# Side-chain swaps in a minibinder for an SRPBCC family protein

The target is an SRPBCC family protein from Parvularculaceae.

Target sequence: MQFEDSDLFIARTMKVTRDQLWKAWSDPKILAEWWCPKPWTVRDVNMELRPGGASQMVMCGPNGEEMPQNGCIVYVKEKECIVFTDCMEKHWRPTGSSFMTAIITMKDCADGVEYSAIIKHKSEEDKKKHEEMGFHPGWGKVFEQLEEIARGL

Starting binder: DFLFYLIQRKIFKLVQIINNPNISEDRKRRAREELKEFVEKQFENGSLKKLSKEEKRKLRKYLRSSLGDDDDNDDNRDALDYLIKLLDR

Predicted structure:
Amino acid sequence: MQFEDSDLFIARTMKVTRDQLWKAWSDPKILAEWWCPKPWTVRDVNMELRPGGASQMVMCGPNGEEMPQNGCIVYVKEKECIVFTDCMEKHWRPTGSSFMTAIITMKDCADGVEYSAIIKHKSEEDKKKHEEMGFHPGWGKVFEQLEEIARGL
Amino acid sequence: DFLFYLIQRKIFKLVQIINNPNISEDRKRRAREELKEFVEKQFENGSLKKLSKEEKRKLRKYLRSSLGDDDDNDDNRDALDYLIKLLDR
């Protein structure tokens, strides 16, 4: 796996199985419970786990905020890897902008599953901006929520 | 703060379209309207009021550097002036 200067990375050994993680990704009701840092919630999940599939949802804040998100699933290998991006919407339609492309990987290890994300950015400037916006604590919180809900599956 | 993260992310993506020399003026005009509408919505629903003084300062700085260049783009300057007024209230 190549790591570039414009990339961000986070990984955690989770005491779960890849089946549990995959269920948390593939069931929209479950995905909605872990995707955003609480107290934010998610509704209208449309996550079509196949190349060119929709990656859509509405992020809802505690004060009535509604933030639609649209993206595209780029690559799927069941229980191993998911790649998604905001450079495109469903059916590979370019959006004209980008913030990130995420490469999610799940690998069995001695202590459970190594769950990791490589986040690609178009430039070092964008990477630095994303880091300053709170990438590490934000993605860390979501990883904790994912592990907790997956463990109960 | 996740609200500030999402606001920055949305503004950042729209500014990319507005400032892209390879995108049509019609698409740029629509992106400026989307940006104004988005920030208006955050003003009307109280989200801008939830941002800290420092968070608002960061947004003003980014908007000024991104839309306030000296190339005589009146549409960018009009959008900037409006957005700053919303942030200052």

Every structure and outcome here is a computer prediction, and no binding has been measured.

## Helix 1 and its neighbors

The first mutant swaps L to A at position 6, R to E at 9, K to M at 10 and D to K at 74. L6 contacts target W40, M59 and M67, while R9 touches target F99, hydrogen-bonds to Q69 and forms a salt bridge with D86. Neither lysine 10 nor aspartate 74 holds a steady contact. The result is a predicted gain, making this the current lead. M10 reaches target M67, and binder N20 bonds to target G96's backbone. These additions may outweigh placing E9 near the target's similarly charged D86.

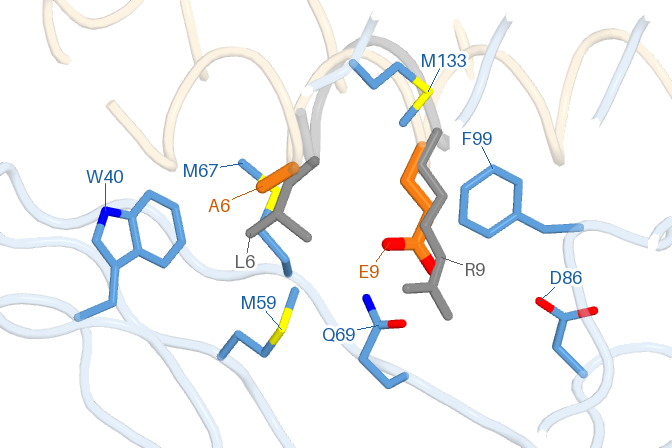
R to E at 9 and L to A at 6 near target W40, M67 and D86, with old side chains gray, new ones orange and target residues blue. Dashes in these pictures mark polar contacts in a single prediction; the text follows the consensus of the predictions, so the two can differ.

Next come Y to N at 5, I to H at 7, E to D at 9 and F to W at 38. Y5 meets target F99, H130 and M133, E9 meets F99, and I7 grazes M67, which F38 also contacts. A large loss is predicted, with no reliable placement of the binder. Removing the tyrosine ring is one possible cause.

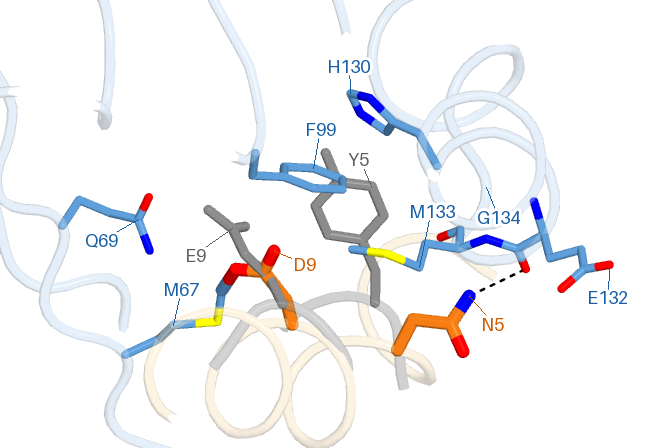
Y to N at 5 and E to D at 9 near target F99, H130 and M133.

Another mutant combines E to R at 9, beside target D86, with F to M at 38 and Q to H at 42, both near target M67, and S to E at 47, where serine bonds to target E65. The set is predicted to be very harmful. R9 regains target Q69 but not the salt bridge, and E47 may be repelled by target E65.

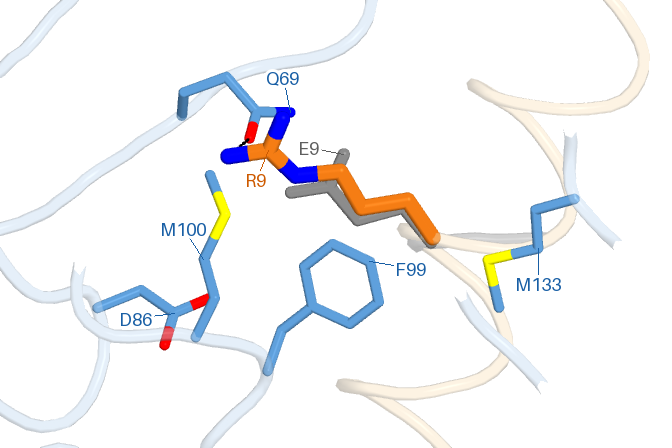
E to R at 9 near target Q69, D86 and F99.

F2 rests against target C36, P37, W40 and M59, Q8 against M133, and I17 and N20 against G96. Swapping F to Y at 2, Q to E at 8, I to R at 17 and N to V at 20 gives a large predicted loss. E8 forms a salt bridge with target K129, but Y2 loses target M59 and V20 cannot hydrogen-bond through its side chain. Nonpolar packing and the backbone bond may matter more than the ion pair.

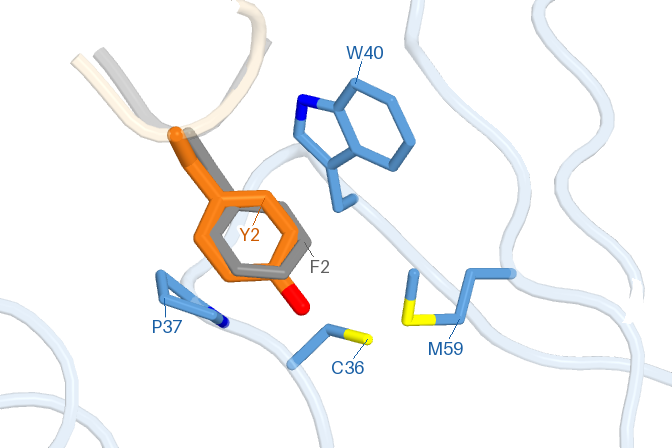
F to Y at 2 beside target C36, P37, W40 and M59.

## Contacts around target S98 and F99

Y to T at 5 and Q to N at 16 accompany Q to N at 42 and K to L at 50. Y5 bonds to target H130 and Q16 to target S98 and K122; Q42 brushes target E65 and M67, and K50 meets N63. The predicted loss is large. T5 retains only target M133 and N16 loses both bonds, probably for lack of reach.

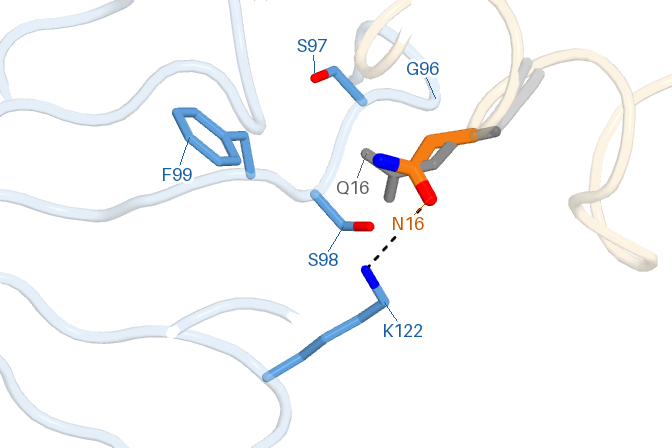
Q to N at 16 near target S98 and K122.

The following mutant swaps L to V at 3, E to S at 9, F to Y at 12 and Q to V at 42. L3 contacts target W40 and E65, E9 and F12 share target F99, and Q42 lies at the margin. These are predicted to be strongly harmful. Y12 bonds to target D126, but V3 loses target E65 and S9 leaves F99, suggesting that the shorter side chains cover too little surface.

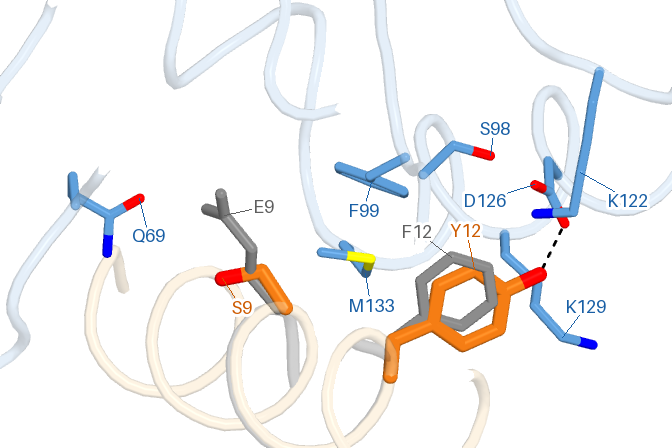
F to Y at 12 and E to S at 9 near target F99 and D126.

F to Y at 2, beside target W40, returns with I to H at 17, over target G96, and N to T at 45 and K to F at 50, both near target N63. Prediction shows a steep loss and no dependable complex. The added hydroxyl may suit its nonpolar surroundings poorly, though both Y2 mutants also replace I17.

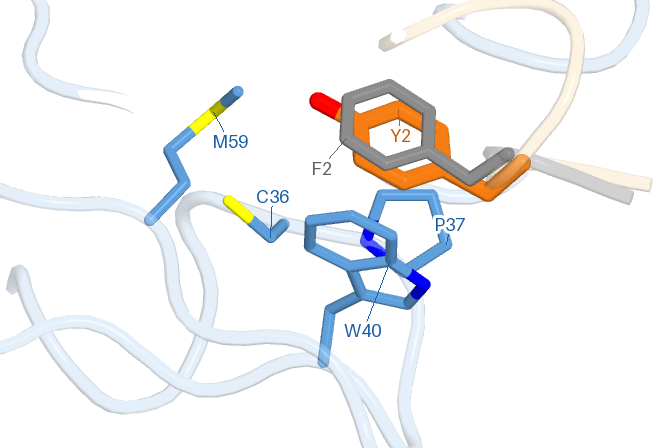
F to Y at 2 near target P37, W40 and M59.

Now the swaps are Y to L at 5, A to P at 6, F to L at 12 and Q to E at 16. The old residues touch target H130, W40, F99 and S98, respectively. A large predicted loss follows, leaving the binding mode unresolved. Proline lacks a backbone amide hydrogen and could distort helix 1.

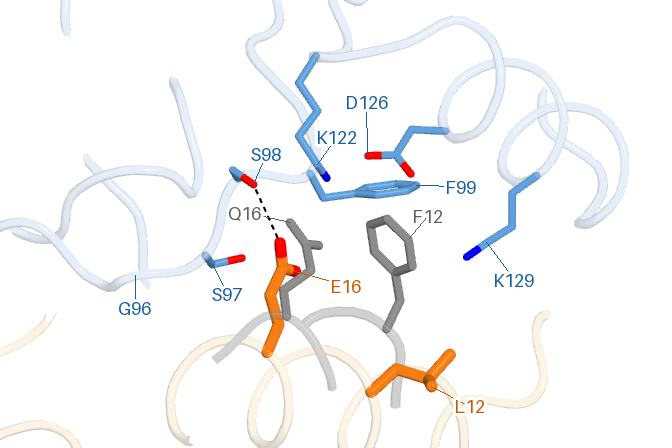
Q to E at 16 and F to L at 12 near target S98, F99 and D126.

## The edge at target G96

D to Y at 1 replaces a residue with no steady contact. It comes with E to Q at 9, on target F99, Q to Y at 16, bonded to target S98 and K122, and I to N at 17, on target G96. The combination is predicted to be very harmful. Y1 reaches target P137 and Q9 bonds to target Q69, but positions 16 and 20 lose their hydrogen bonds, plausibly loosening this edge.

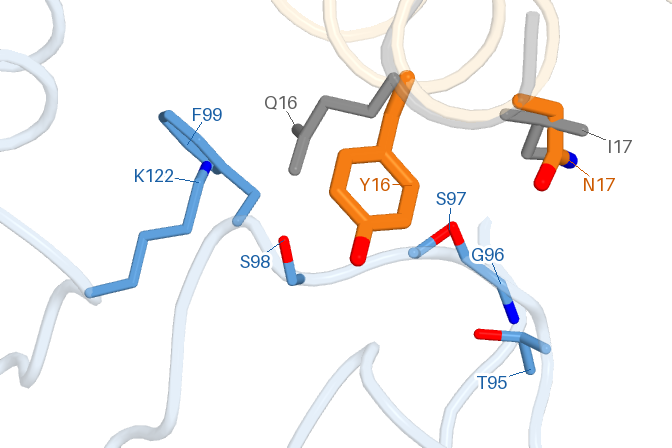
Q to Y at 16 and I to N at 17 near target G96 and S98.

Consider I to V at 17, Q to M at 42, Y to F at 62 and R to K at 89. I17 covers target G96, Q42 skims target E65 and M67, Y62 meets target K129, and R89 has no steady partner. The swaps are predicted to be harmless, with no clear gain, so the current lead stays. V17 and F62 keep their contacts, probably because they resemble the originals.

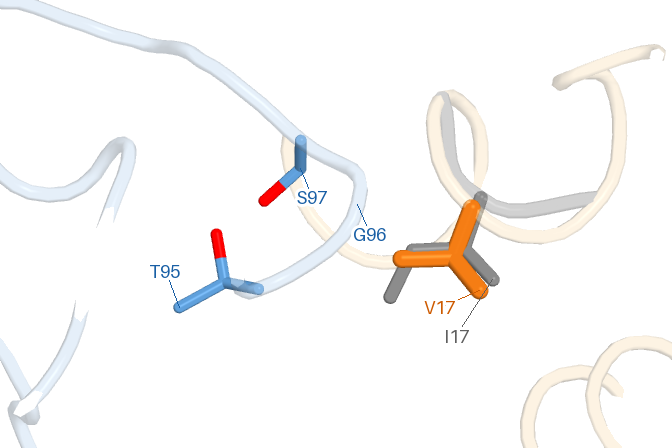
I to V at 17 beside target T95, G96 and S97.

The next mutant carries I to V at 7, E to F at 9, I to Q at 17 and S to R at 47, sites facing target M67, F99, G96 and E65, respectively. It brings a heavy predicted loss. Q17 bonds to target T95 and S97, and R47 pairs with target E65, while binder K13 leaves target D86 and binder L3 leaves E65. With so much added, the contacts offer no clear explanation.

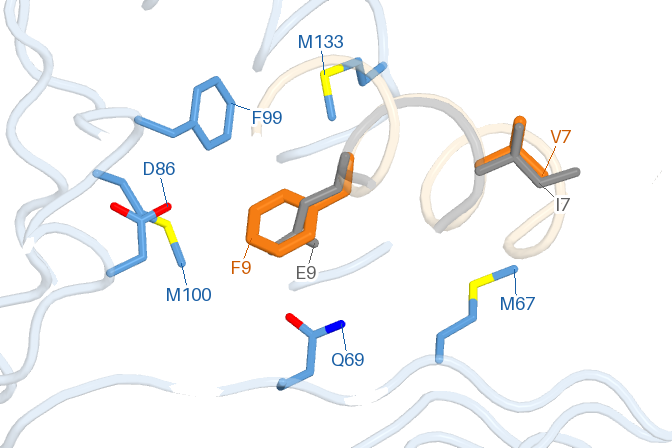
E to F at 9 and I to V at 7 near target M67, Q69 and F99.

## The middle of helix 1

E to M at 9 and F to M at 12 alter two neighbors of target F99. They accompany Q to S at 16, which bonds to target S98 and K122, and N to M at 19, outside the interface. This set is predicted to be helpful and becomes the current lead. M9 adds target M59, M12 adds target M133, and S16 keeps the backbone bond to S98. Binder Y5 also bonds to target W139, while binder K13 loses its salt bridge. Flexible methionines may fit this nonpolar surface better, and M9 removes the charge conflict with target D86, though no swap is tested alone.

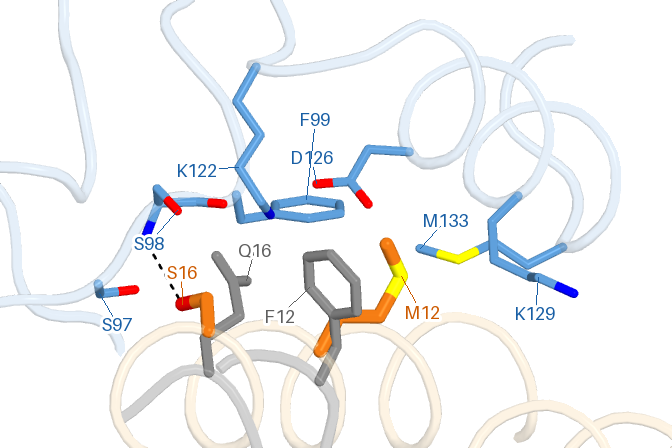
F to M at 12 and Q to S at 16 near target S98, F99 and M133.

On this background come M to L at 9, M to V at 10, I to A at 17 and I to H at 23. M9 touches target M59 and F99, M10 touches M67, and both isoleucines cover G96. The predicted loss is severe. L9 trades target M59 for M133, A17 loses contact and H23 only grazes G96. Reach and shape seem to matter alongside hydrophobicity.

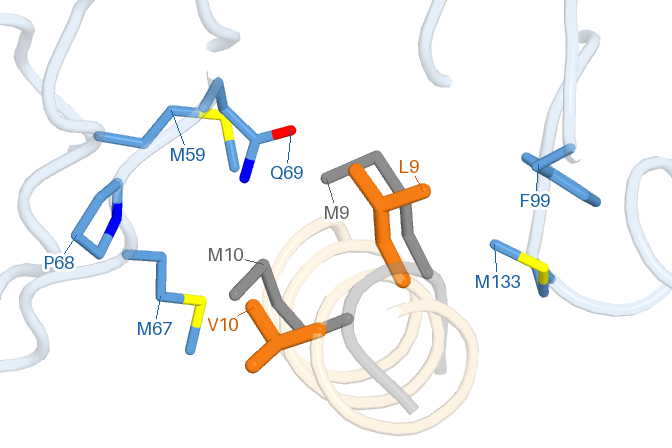
M to L at 9 and M to V at 10 near target M59, M67 and F99.

A to G at 6 and I to L at 7, both near target M67, join M to L at 12, which spans target F99, D126, K129 and M133, and N to S at 45, lightly touching target N63. This is predicted to be harmful, though less sharply. L7 sits closer against M67, but G6 loses target W40 and L12 loses D126 and K129. Glycine may also weaken the helix.

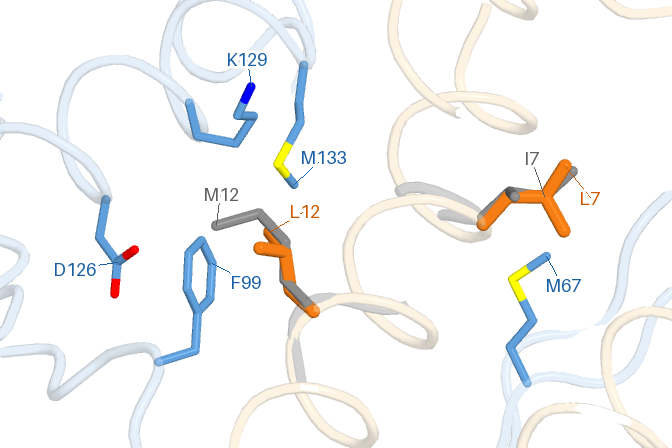
M to L at 12 and I to L at 7 near target M67, D126 and K129.

Another mutant swaps Y to W at 5, M to N at 9, K to R at 13 and N to Y at 20. Y5 bonds to target H130 and W139, M9 meets M59 and F99, K13 bonds to Q69, and N20 to G96. The outcome is a large predicted loss, with no trustworthy docking arrangement. Disturbing so many contacts at once may be responsible.

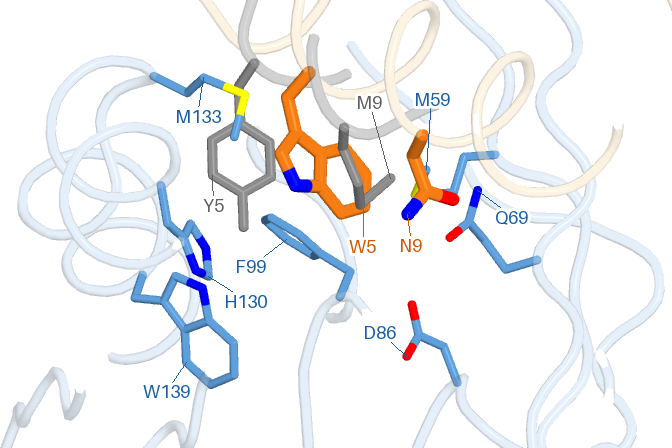
Y to W at 5 and M to N at 9 near target F99, H130 and W139.

## What the target favors

The best design combines the first mutant's swaps with the set that introduces M9, M12, S16 and M19. It shows a large predicted gain over the start and a confidently modelled interface.

Final binder: DFLFYAIQMMIMKLVSIIMNPNISEDRKRRAREELKEFVEKQFENGSLKKLSKEEKRKLRKYLRSSLGDDDDNKDNRDALDYLIKLLDR

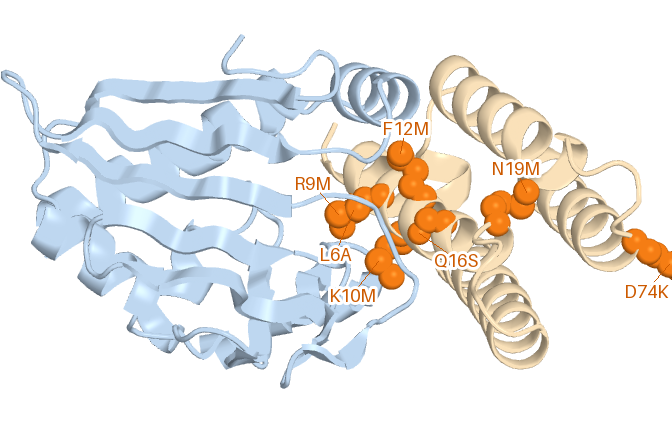
The final complex, with the target pale blue, the binder pale orange and side chains that differ from the start as orange spheres.

Helix 1 carries the interface. Because swaps come in groups, individual preferences remain inferences. The predictions favor nonpolar F2, L3 and a small A6 around target W40, with M10 and F38 on target M67. They favor tyrosine at 5, bonding to target H130 and W139, and flexible methionines at 9 and 12 around target F99, with K13 reaching target Q69. Farther along, they favor backbone hydrogen bonds from S16 to target S98 and N20 to target G96, with a branched nonpolar residue, isoleucine or valine, at 17.

The predictions argue against replacing F2 or Y5, putting proline or glycine at 6, and making 17 polar or very small. Extra salt bridges do not by themselves bring a predicted gain.